# A nanobody against PqqD, mutation by mutation

The binder covers a surface where the target's helices meet a strand, with hydrophobic side chains lying among acidic ones. The target is pyrroloquinoline quinone biosynthesis protein PqqD from Lentisphaerota, and the binder is a 123-residue nanobody.

Target sequence: MFEFMQKRKSSGLDRRTSLMAIPVVNASVVSVPKKQGLEITLDVRRGDGFLARFQPPVMQRRVELDEIGAAVYGMIDGERSALDIVNWFVGQYKVNRREAELSCVEFLKSLAQRGVISIAVR

Starting binder: QVQLVESGGGLVQAGGSLRLSCTASGRTSSTNAYAWFRQAPGKERDRVSAIGGSSGITWYHDSVKGRFTISRDNAKNTVYLQMNSLKPEDTAVYYCAAGSGLFWSGGLGYDYWGQGTQVTVSS

A model of the two together, with the target as the first chain:
């Protein structure tokens, strides 16, 4: 069997799966308006190490969004799918759909990677 | 794997104009956004303007709205910053950056950076 060969996956299928996902802002996340955007703070755990297993430290992470990012972030309500957010973005900013899909999905993935949101499929 | 080269900086009197250029080479198909950042001595690096996609959605920092215009020529893989009505506070090193960074106010989302070009606005 050729399990070592399957690392090349189609991005088209991955994008469609991502559009069905439903983002939710994590409970520990706090946001504060800024003049041109939004500041997000959250607590994150340190990685595992010998000392960390005895007293895991909590660190604070800060992420800054511009006003476009803040507007997309405001659409995240645990009910809208990524596709719903993309559809809204296309209407709001008059951009072509493919660009909106790439930009919004990459943004949501980056927020998830940073612990700001969690992603669920209904 | 994207290389960015800025040009067009220099010394100009207040009220004058400059046009910065940023030419991209390499695997430019992996980038959806370009931006200009600037950093004055003793200051943090700030995003000045950004442009993304084929649709040309643009973003401007409030301090430059109405004076600066970002544009791109996709055939030449070049991004421009037209800077009009320049003020001494516009003095900085200007950096071109590329990535997927339209939603972020800092450098997050920009993987590729030029070496910078100096802009000096004299009063």
């Amino acid at each position: 069997m050729f399990e070592f060969m399957q690392k090349r996956k189609s991005s088209g299928l991955d994008r469609r799966t991502s559009l069905m996902a439903i983002p939710v802002v994590n409970a520990s996340v706090v946001s504060v308006p800024k003049k041109q955007g939004l500041e997000i703070t959250l607590d994150v755990r340190r990685g595992d190490g010998f000392l960390a297993r005895f007293q895991p430290p909590v660190m604070q992470r800060r992420v800054e969004l511009d006003e476009i990012g803040a507007a997309v972030y405001g659409m995240i309500d645990g009910e809208r799918s990524a596709l719903d957010i993309v559809n809204w973005f296309v209407g709001q900013y008059k951009v072509n759909r493919r660009e909106a899909e790439l930009s919004c999905v990459e943004f949501l993935k980056s927020l998830a990677q940073r612990g700001v949101i969690s992603i669920a499929v209904r | 794997q994207v290389q960015l080269v800025e040009s067009g900086g220099g010394l100009v009197q207040a009220g004058g104009s400059l046009r910065l250029s940023c030419t991209a080479s390499g695997r430019t198909s992996s980038t959806n956004a370009y931006a200009w950042f600037r950093q004055a001595p003793g200051k943090e690096r700030d995003r000045v303007s950004a442009i993304g996609g084929s649709s040309g959605i643009t973003w401007y920092h409030d301090s430059v709205k109405g004076r600066f215009t970002i544009s791109r020529d996709n055939a030449k893989n070049t991004v421009y910053l037209q800077m009009n009505s320049l003020k001494p506070e516009d003095t900085a090193v200007y950096y071109c950056a590329a990535g997927s960074g339209l939603f972020w106010s800092g450098g997050l989302g920009y993987d590729y950076w030029g070496q910078g070009t100096q802009v000096t606005v004299s009063s």

All structures and binding changes here are computational predictions, not experimental observations. Numbering runs sequentially along each chain, without an antibody scheme. Each variant is made from the current lead, the best design so far.

## Leu108 to Asp

Q: Binder Leu108, in the CDR3 loop, rests against target Arg114. How does Asp here affect the favourability of binding?

A: It is predicted to be about the same, so the starting design remains the lead. Asp makes no lasting target contact, despite its opposite charge to Arg114. The leucine contact appears dispensable.

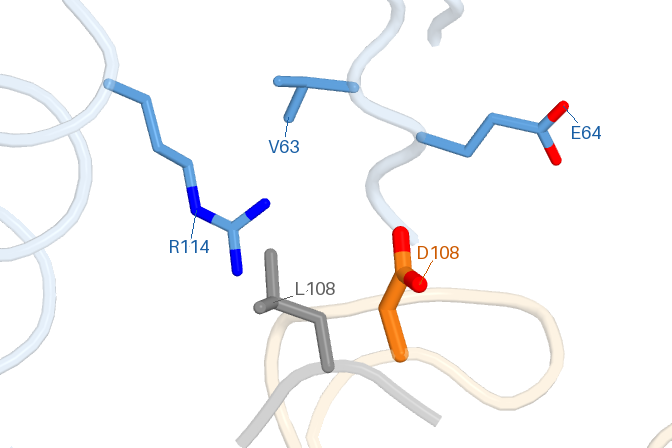
Leu108 to Asp, with the old side chain gray, the new one orange, and target Val63, Glu64 and Arg114 blue. In every panel, a dashed line is a polar contact in that particular model; only those that persist from model to model count as bonds in the text.

## Ser55 to Gly

Q: Binder Ser55, in CDR2, touches target Val95 and hydrogen-bonds to Glu99 through backbone and side chain. Does Gly give better affinity than the current lead has?

A: Yes, far better predicted affinity, and this variant becomes the lead. Gly only grazes target Glu99, but binder Ser54 now lies against that residue and binder Gly56 makes a backbone hydrogen bond to it. Binder Ile57 also reaches target Phe89. Glycine's backbone freedom probably lets its neighbours settle more favourably.

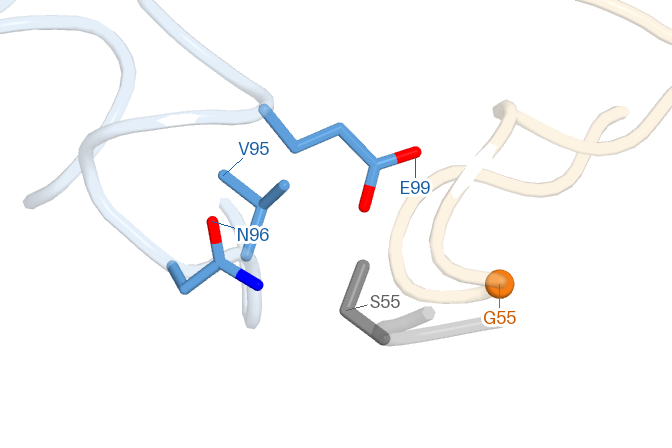
Ser55 to Gly, with target Val95, Asn96 and Glu99.

## Phe103 to Ile

Q: Binder Phe103, in CDR3, nestles among target Ile68, Gly69, Phe89, Ser103, Cys104 and Phe107, and shares a backbone hydrogen bond with Asp66. What is the verdict on Ile?

A: Strongly detrimental in the prediction, so Phe stays. Ile only brushes target Asp66 and Ile68, and binder Ser105 loses its backbone pairing with target Glu64. A shorter, branched side chain probably cannot fill the ring's space, even though it is hydrophobic.

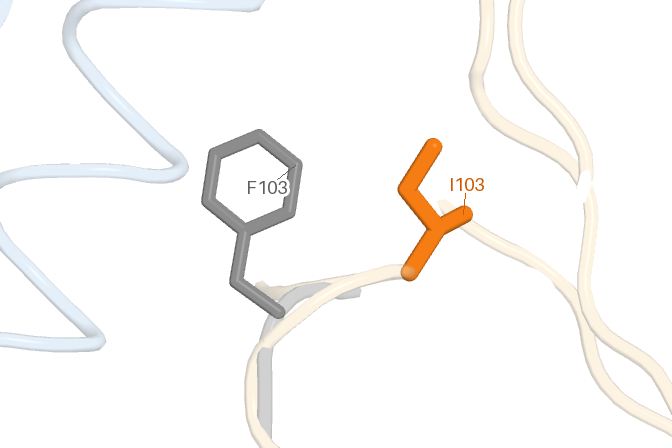
Phe103 to Ile, with the old binder overlaid on the new pose and no target residue near enough to draw.

## Phe103 to Pro

Q: Binder Phe103 holds that same pocket and the backbone of target Asp66. Is a Pro variant going to bind worse?

A: Yes, it is predicted to bind far worse, and the lead stands. Pro has only a faint contact with target Ser103, and binder Ser105 again loses its backbone pairing. Proline lacks both an aromatic ring and a backbone NH, and either absence may matter.

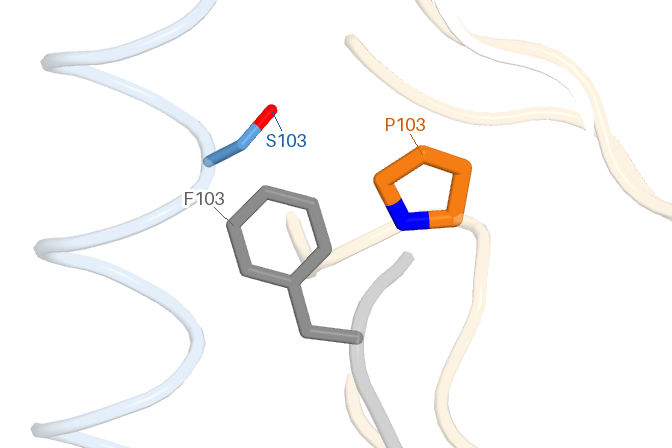
Phe103 to Pro, with target Ser103 and the old binder overlaid on the new pose.

## Leu102 to Met

Q: Binder Leu102, in CDR3, just grazes target Ser103. What is the binding verdict on Met?

A: Indifferent: no real change is predicted, and Leu stays. Met skims target Phe107 instead. Neither side chain engages the target closely, which may explain the tie.

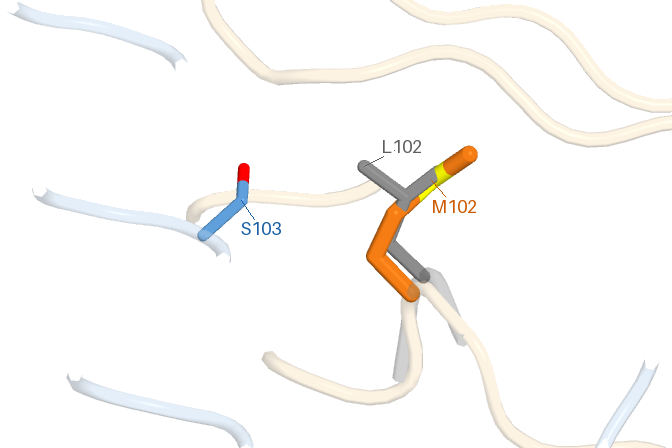
Leu102 to Met, with target Ser103.

## Trp104 to Phe

Q: Binder Trp104, in CDR3, lies against target Val63, Leu65, Phe107, Ser110, Leu111 and Arg114. What verdict would you give Phe?

A: Favourable; predicted binding goes up, and the mutation is carried forward. Phe keeps all those contacts except Arg114, while binder Ser105 shifts its packing from target Glu64 to Asp66. The smaller ring may fit this largely hydrophobic patch more comfortably.

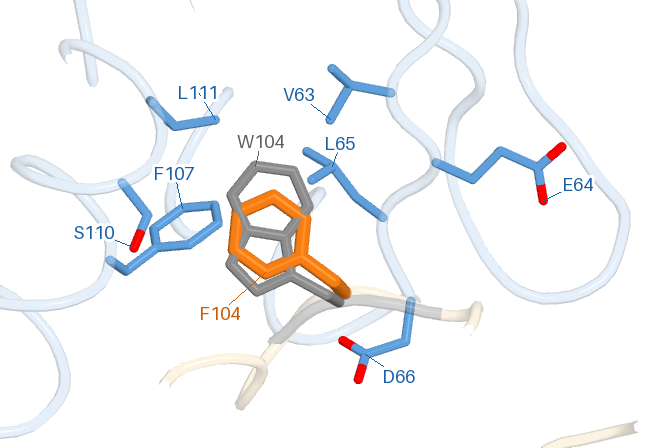
Trp104 to Phe, with target residues including Val63, Leu65, Phe107 and Leu111.

## Trp59 to Lys

Q: Binder Trp59, in CDR2, covers target Asp66, Glu67 and Ile68 and hydrogen-bonds to Glu67. How does Lys affect the favourability of binding?

A: It goes down in the model, so Trp stays. Lys forms a salt bridge with target Asp66 and still touches Ile68, but leaves Glu67. Binder Tyr60 and Asp62 also lose their backbone hydrogen bonds to target Gln36. The new charge pair apparently cannot repay these losses.

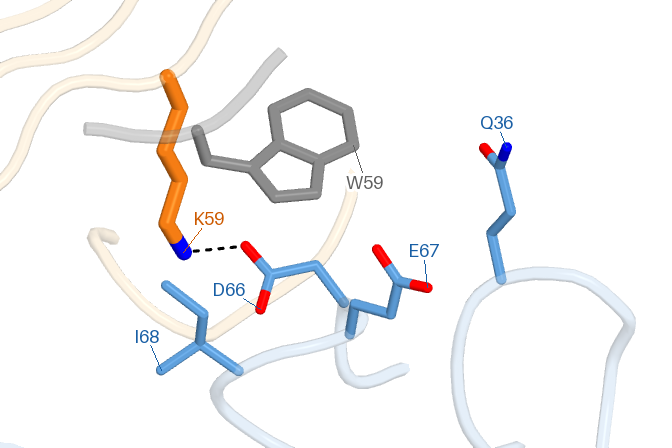
Trp59 to Lys, with target Gln36, Asp66, Glu67 and Ile68.

## Phe104 to Thr

Q: Binder Phe104 contacts target Val63, Leu65, Phe107, Ser110 and Leu111. Does Thr give better affinity than the current lead has?

A: No, predicted affinity is far poorer, and Phe is kept. Thr makes only glancing contact with target Glu64, Leu65 and Asp66. It is probably too small and polar to cover the hydrophobic patch.

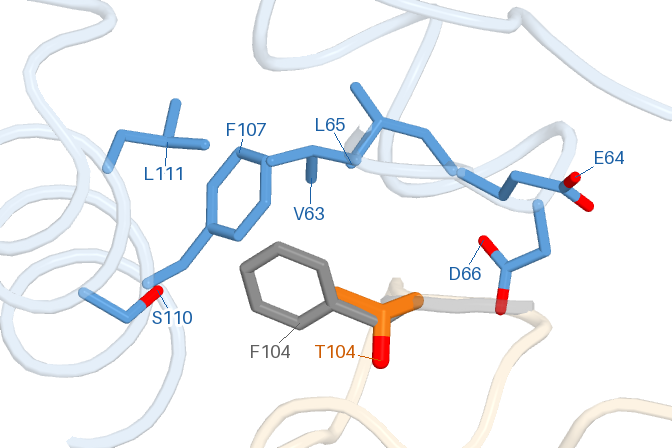
Phe104 to Thr, with target residues including Val63, Leu65, Phe107 and Leu111.

## Leu108 to Ile

Q: In the current lead, binder Leu108 touches target Val63 and Arg114. What is the verdict on Ile?

A: Neutral in the prediction, so Leu stays. Ile meets the same target residues. Together with the Asp variant, this suggests a tolerant position.

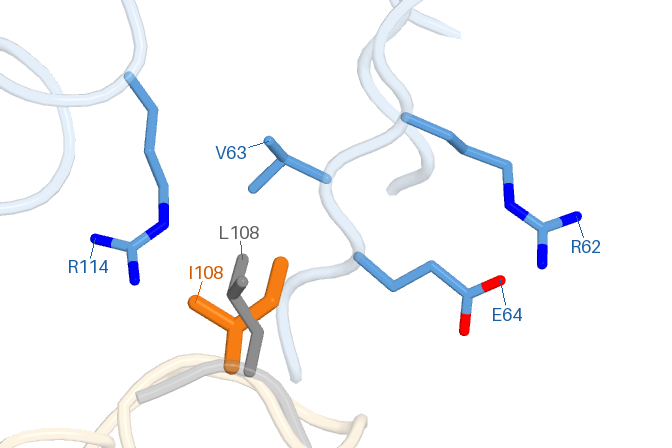
Leu108 to Ile, with target Arg62, Val63, Glu64 and Arg114.

## Ser100 to His

Q: Binder Ser100, in CDR3, sits against target Glu106. Is a His variant going to bind worse?

A: No, it is expected to bind about equally, and the lead is unchanged. His hydrogen-bonds to target Glu106, but that bond may merely replace ones both groups could make with water.

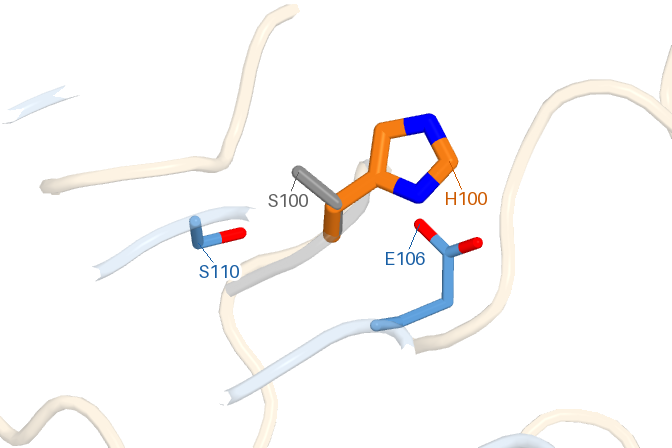
Ser100 to His, with target Glu106 and Ser110.

## Ser105 to Pro

Q: Binder Ser105, in CDR3, shares a backbone hydrogen bond with target Glu64 and touches Asp66. What is the binding verdict on Pro?

A: Favourable: stronger binding is predicted, and this variant becomes the lead. Pro gives up the hydrogen bond and lies along target Glu64, Leu65 and Asp66. That packing, perhaps with a stiffer loop, seems to outweigh the loss.

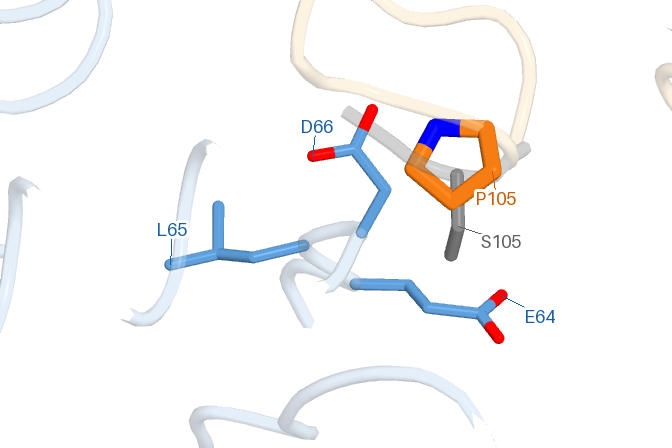
Ser105 to Pro, with target Glu64, Leu65 and Asp66.

## Phe103 to Gln

Q: Binder Phe103 now contacts target Ile68, Gly69, Phe89, Ser103 and Phe107, still pairing with the Asp66 backbone. How does Gln affect the favourability of binding?

A: It drops sharply in the model, so Phe stays. The binder shifts on the target, Gln scarcely reaches target Ser103, and CDR2 loses contacts with target Glu99 and Ile68. A polar amide is probably a poor substitute for a ring that anchors the pose.

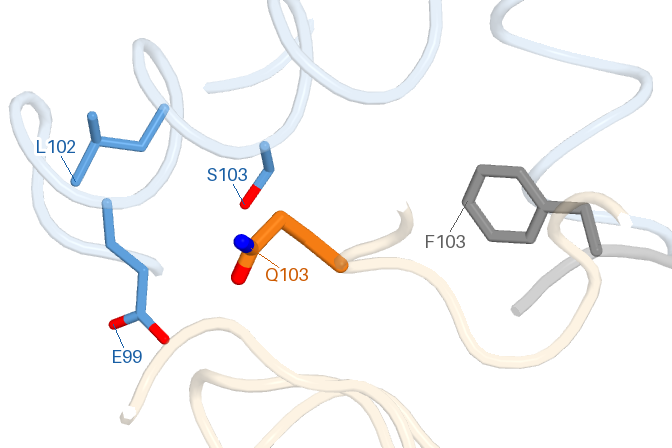
Phe103 to Gln, with target Glu99, Leu102 and Ser103 and the old binder overlaid on the new pose.

## Trp59 to Tyr

Q: Binder Trp59 now spans target Gln36, Asp66, Glu67 and Ile68, hydrogen-bonding to Glu67. Does Tyr give better affinity than the current lead has?

A: No, poorer predicted affinity, and Trp is kept. Tyr retains only the Asp66 contact. Binder Tyr60 loses its backbone bond to target Gln36, and binder Lys65 its salt bridge to target Glu67. Tryptophan's breadth and ring NH seem to matter beyond aromaticity alone.

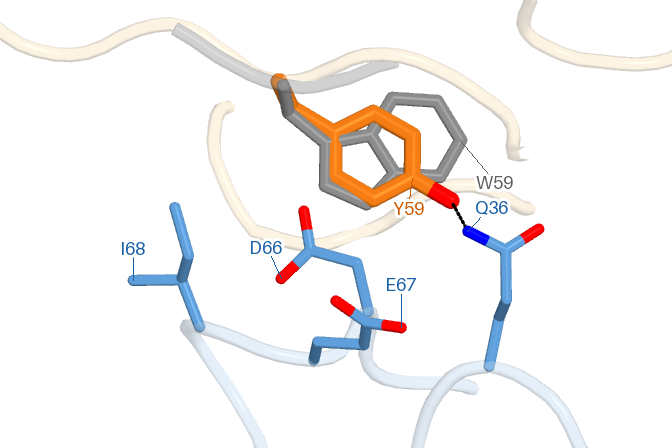
Trp59 to Tyr, with target Gln36, Asp66, Glu67 and Ile68.

## Phe104 to Thr, beside Pro105

Q: With binder Pro105 in place, Phe104 still covers target Val63, Leu65, Phe107, Ser110 and Leu111. What is the verdict on Thr now?

A: Strongly detrimental in the prediction, and the lead stands. Thr only skims target Leu65, Asp66 and Phe107, and CDR2 loses contacts with target Glu99. The proline apparently cannot compensate for the missing aromatic ring.

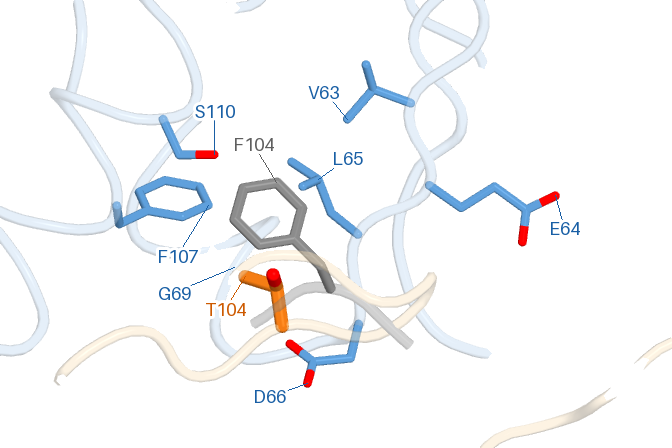
Phe104 to Thr, with target residues including Leu65, Asp66, Phe107 and Ser110.

## Gly106 to Val

Q: Binder Gly106, in CDR3, lightly brushes target Glu64. Is a Val variant going to bind worse?

A: Yes, far worse by prediction, so Gly stays. Val hardly engages target Glu64 and Leu65, while binder Phe103 loses its backbone bond to target Asp66. The loop may need glycine's small size or unusual backbone angles to seat its aromatic residues.

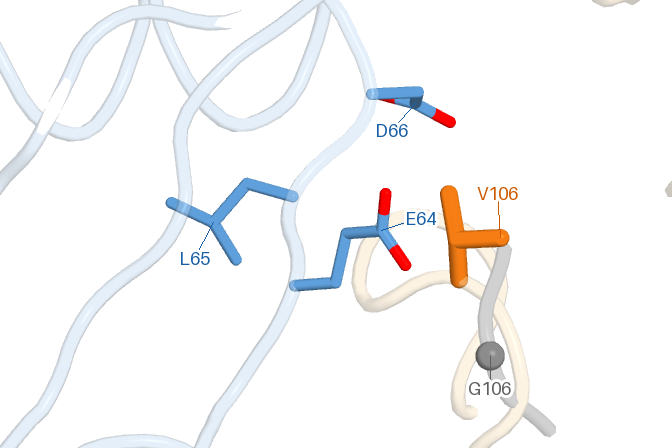
Gly106 to Val, with target Glu64, Leu65 and Asp66.

## Phe104 to Trp

Q: Binder Phe104 rests on target Val63, Leu65, Phe107, Ser110 and Leu111. What is the binding verdict on restoring Trp?

A: Unfavourable: weaker binding is predicted, and Phe stays. Trp touches the same residues and adds target Arg114, so the contacts alone do not explain the result. It does agree with the earlier comparison of these rings.

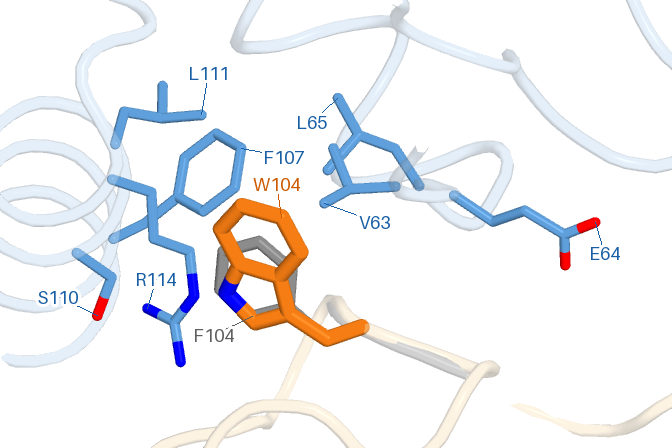
Phe104 to Trp, with target residues including Val63, Leu65, Phe107 and Arg114.

## Phe104 to Gly

Q: Binder Phe104 occupies the patch around target Leu65, Phe107 and Leu111. What verdict would you give Gly?

A: Unfavourable; predicted binding falls steeply, and the lead is unchanged. The pose moves, leaving Gly in marginal contact with target Glu64, Leu65, Asp66 and Phe107. New hydrogen bonds, such as binder Asn32 to target Ser103, apparently cannot replace the ring's packing.

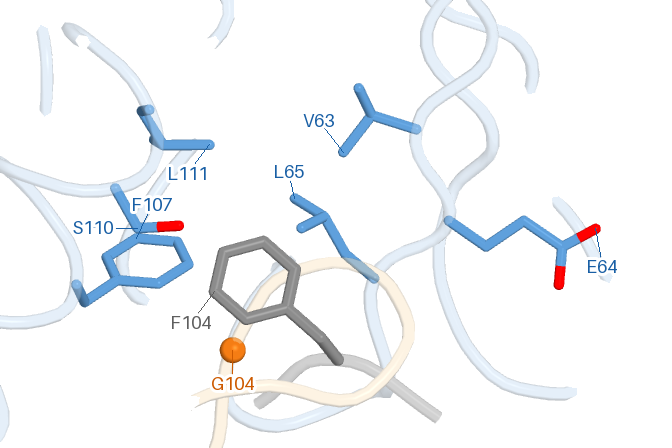
Phe104 to Gly, with target residues including Val63, Leu65, Phe107 and Leu111.

## Phe103 to Pro, beside Phe104 and Pro105

Q: Binder Phe103 sits among target Ile68, Gly69, Phe89, Ser103 and Phe107 and bonds to the Asp66 backbone. How does Pro affect the favourability of binding in this loop?

A: It is predicted to fall greatly, so Phe stays. No reliable pose emerges, so no new contacts can be described. Losing the aromatic anchor is a likely cause, as with the other mutations here.

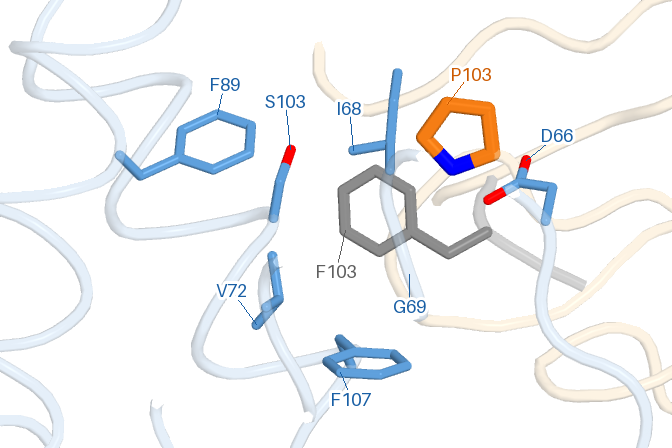
Phe103 to Pro, with target residues including Asp66, Ile68, Phe89 and Phe107.

## The resulting design

The best design carries Ser55 to Gly, Trp104 to Phe and Ser105 to Pro. It is predicted to bind far better than the start, and its interface is modelled with confidence.

Final binder: QVQLVESGGGLVQAGGSLRLSCTASGRTSSTNAYAWFRQAPGKERDRVSAIGGSGGITWYHDSVKGRFTISRDNAKNTVYLQMNSLKPEDTAVYYCAAGSGLFFPGGLGYDYWGQGTQVTVSS

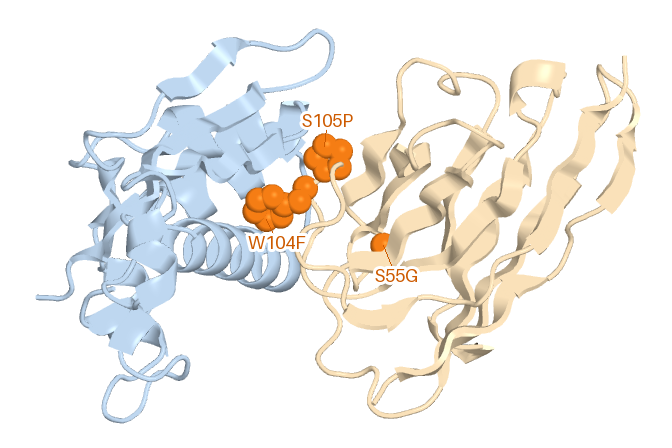
The whole final complex, with the target pale blue, the binder pale orange and the mutated side chains as orange spheres.

## What this target wants from a binder

The predictions favour an interface built on aromatic side chains. Binder Phe103 fills the pocket lined by target Ile68, Phe89 and Phe107. Binder Phe104 covers target Val63, Leu65 and Leu111, where it is preferred to Trp. Binder Trp59 spans target Asp66 to Ile68 and does better than Lys or Tyr.

Around these anchors, loop shape appears to matter: the predictions favour Gly at binder positions 55 and 106 and Pro at 105. Polar contacts complete the modelled interface, with CDR2 meeting target Glu99, binder Tyr60 and Asp62 holding target Gln36, and binder Arg47 and Lys65 pairing with target Asp66 and Glu67. Binder positions 100, 102 and 108 tolerate the mutations tried, without gain.

The predictions argue against small, polar or aliphatic replacements for binder Phe103, small ones for Phe104, and a branched side chain at 106. They also give no support for trading an anchor's packing for a new salt bridge or hydrogen bond.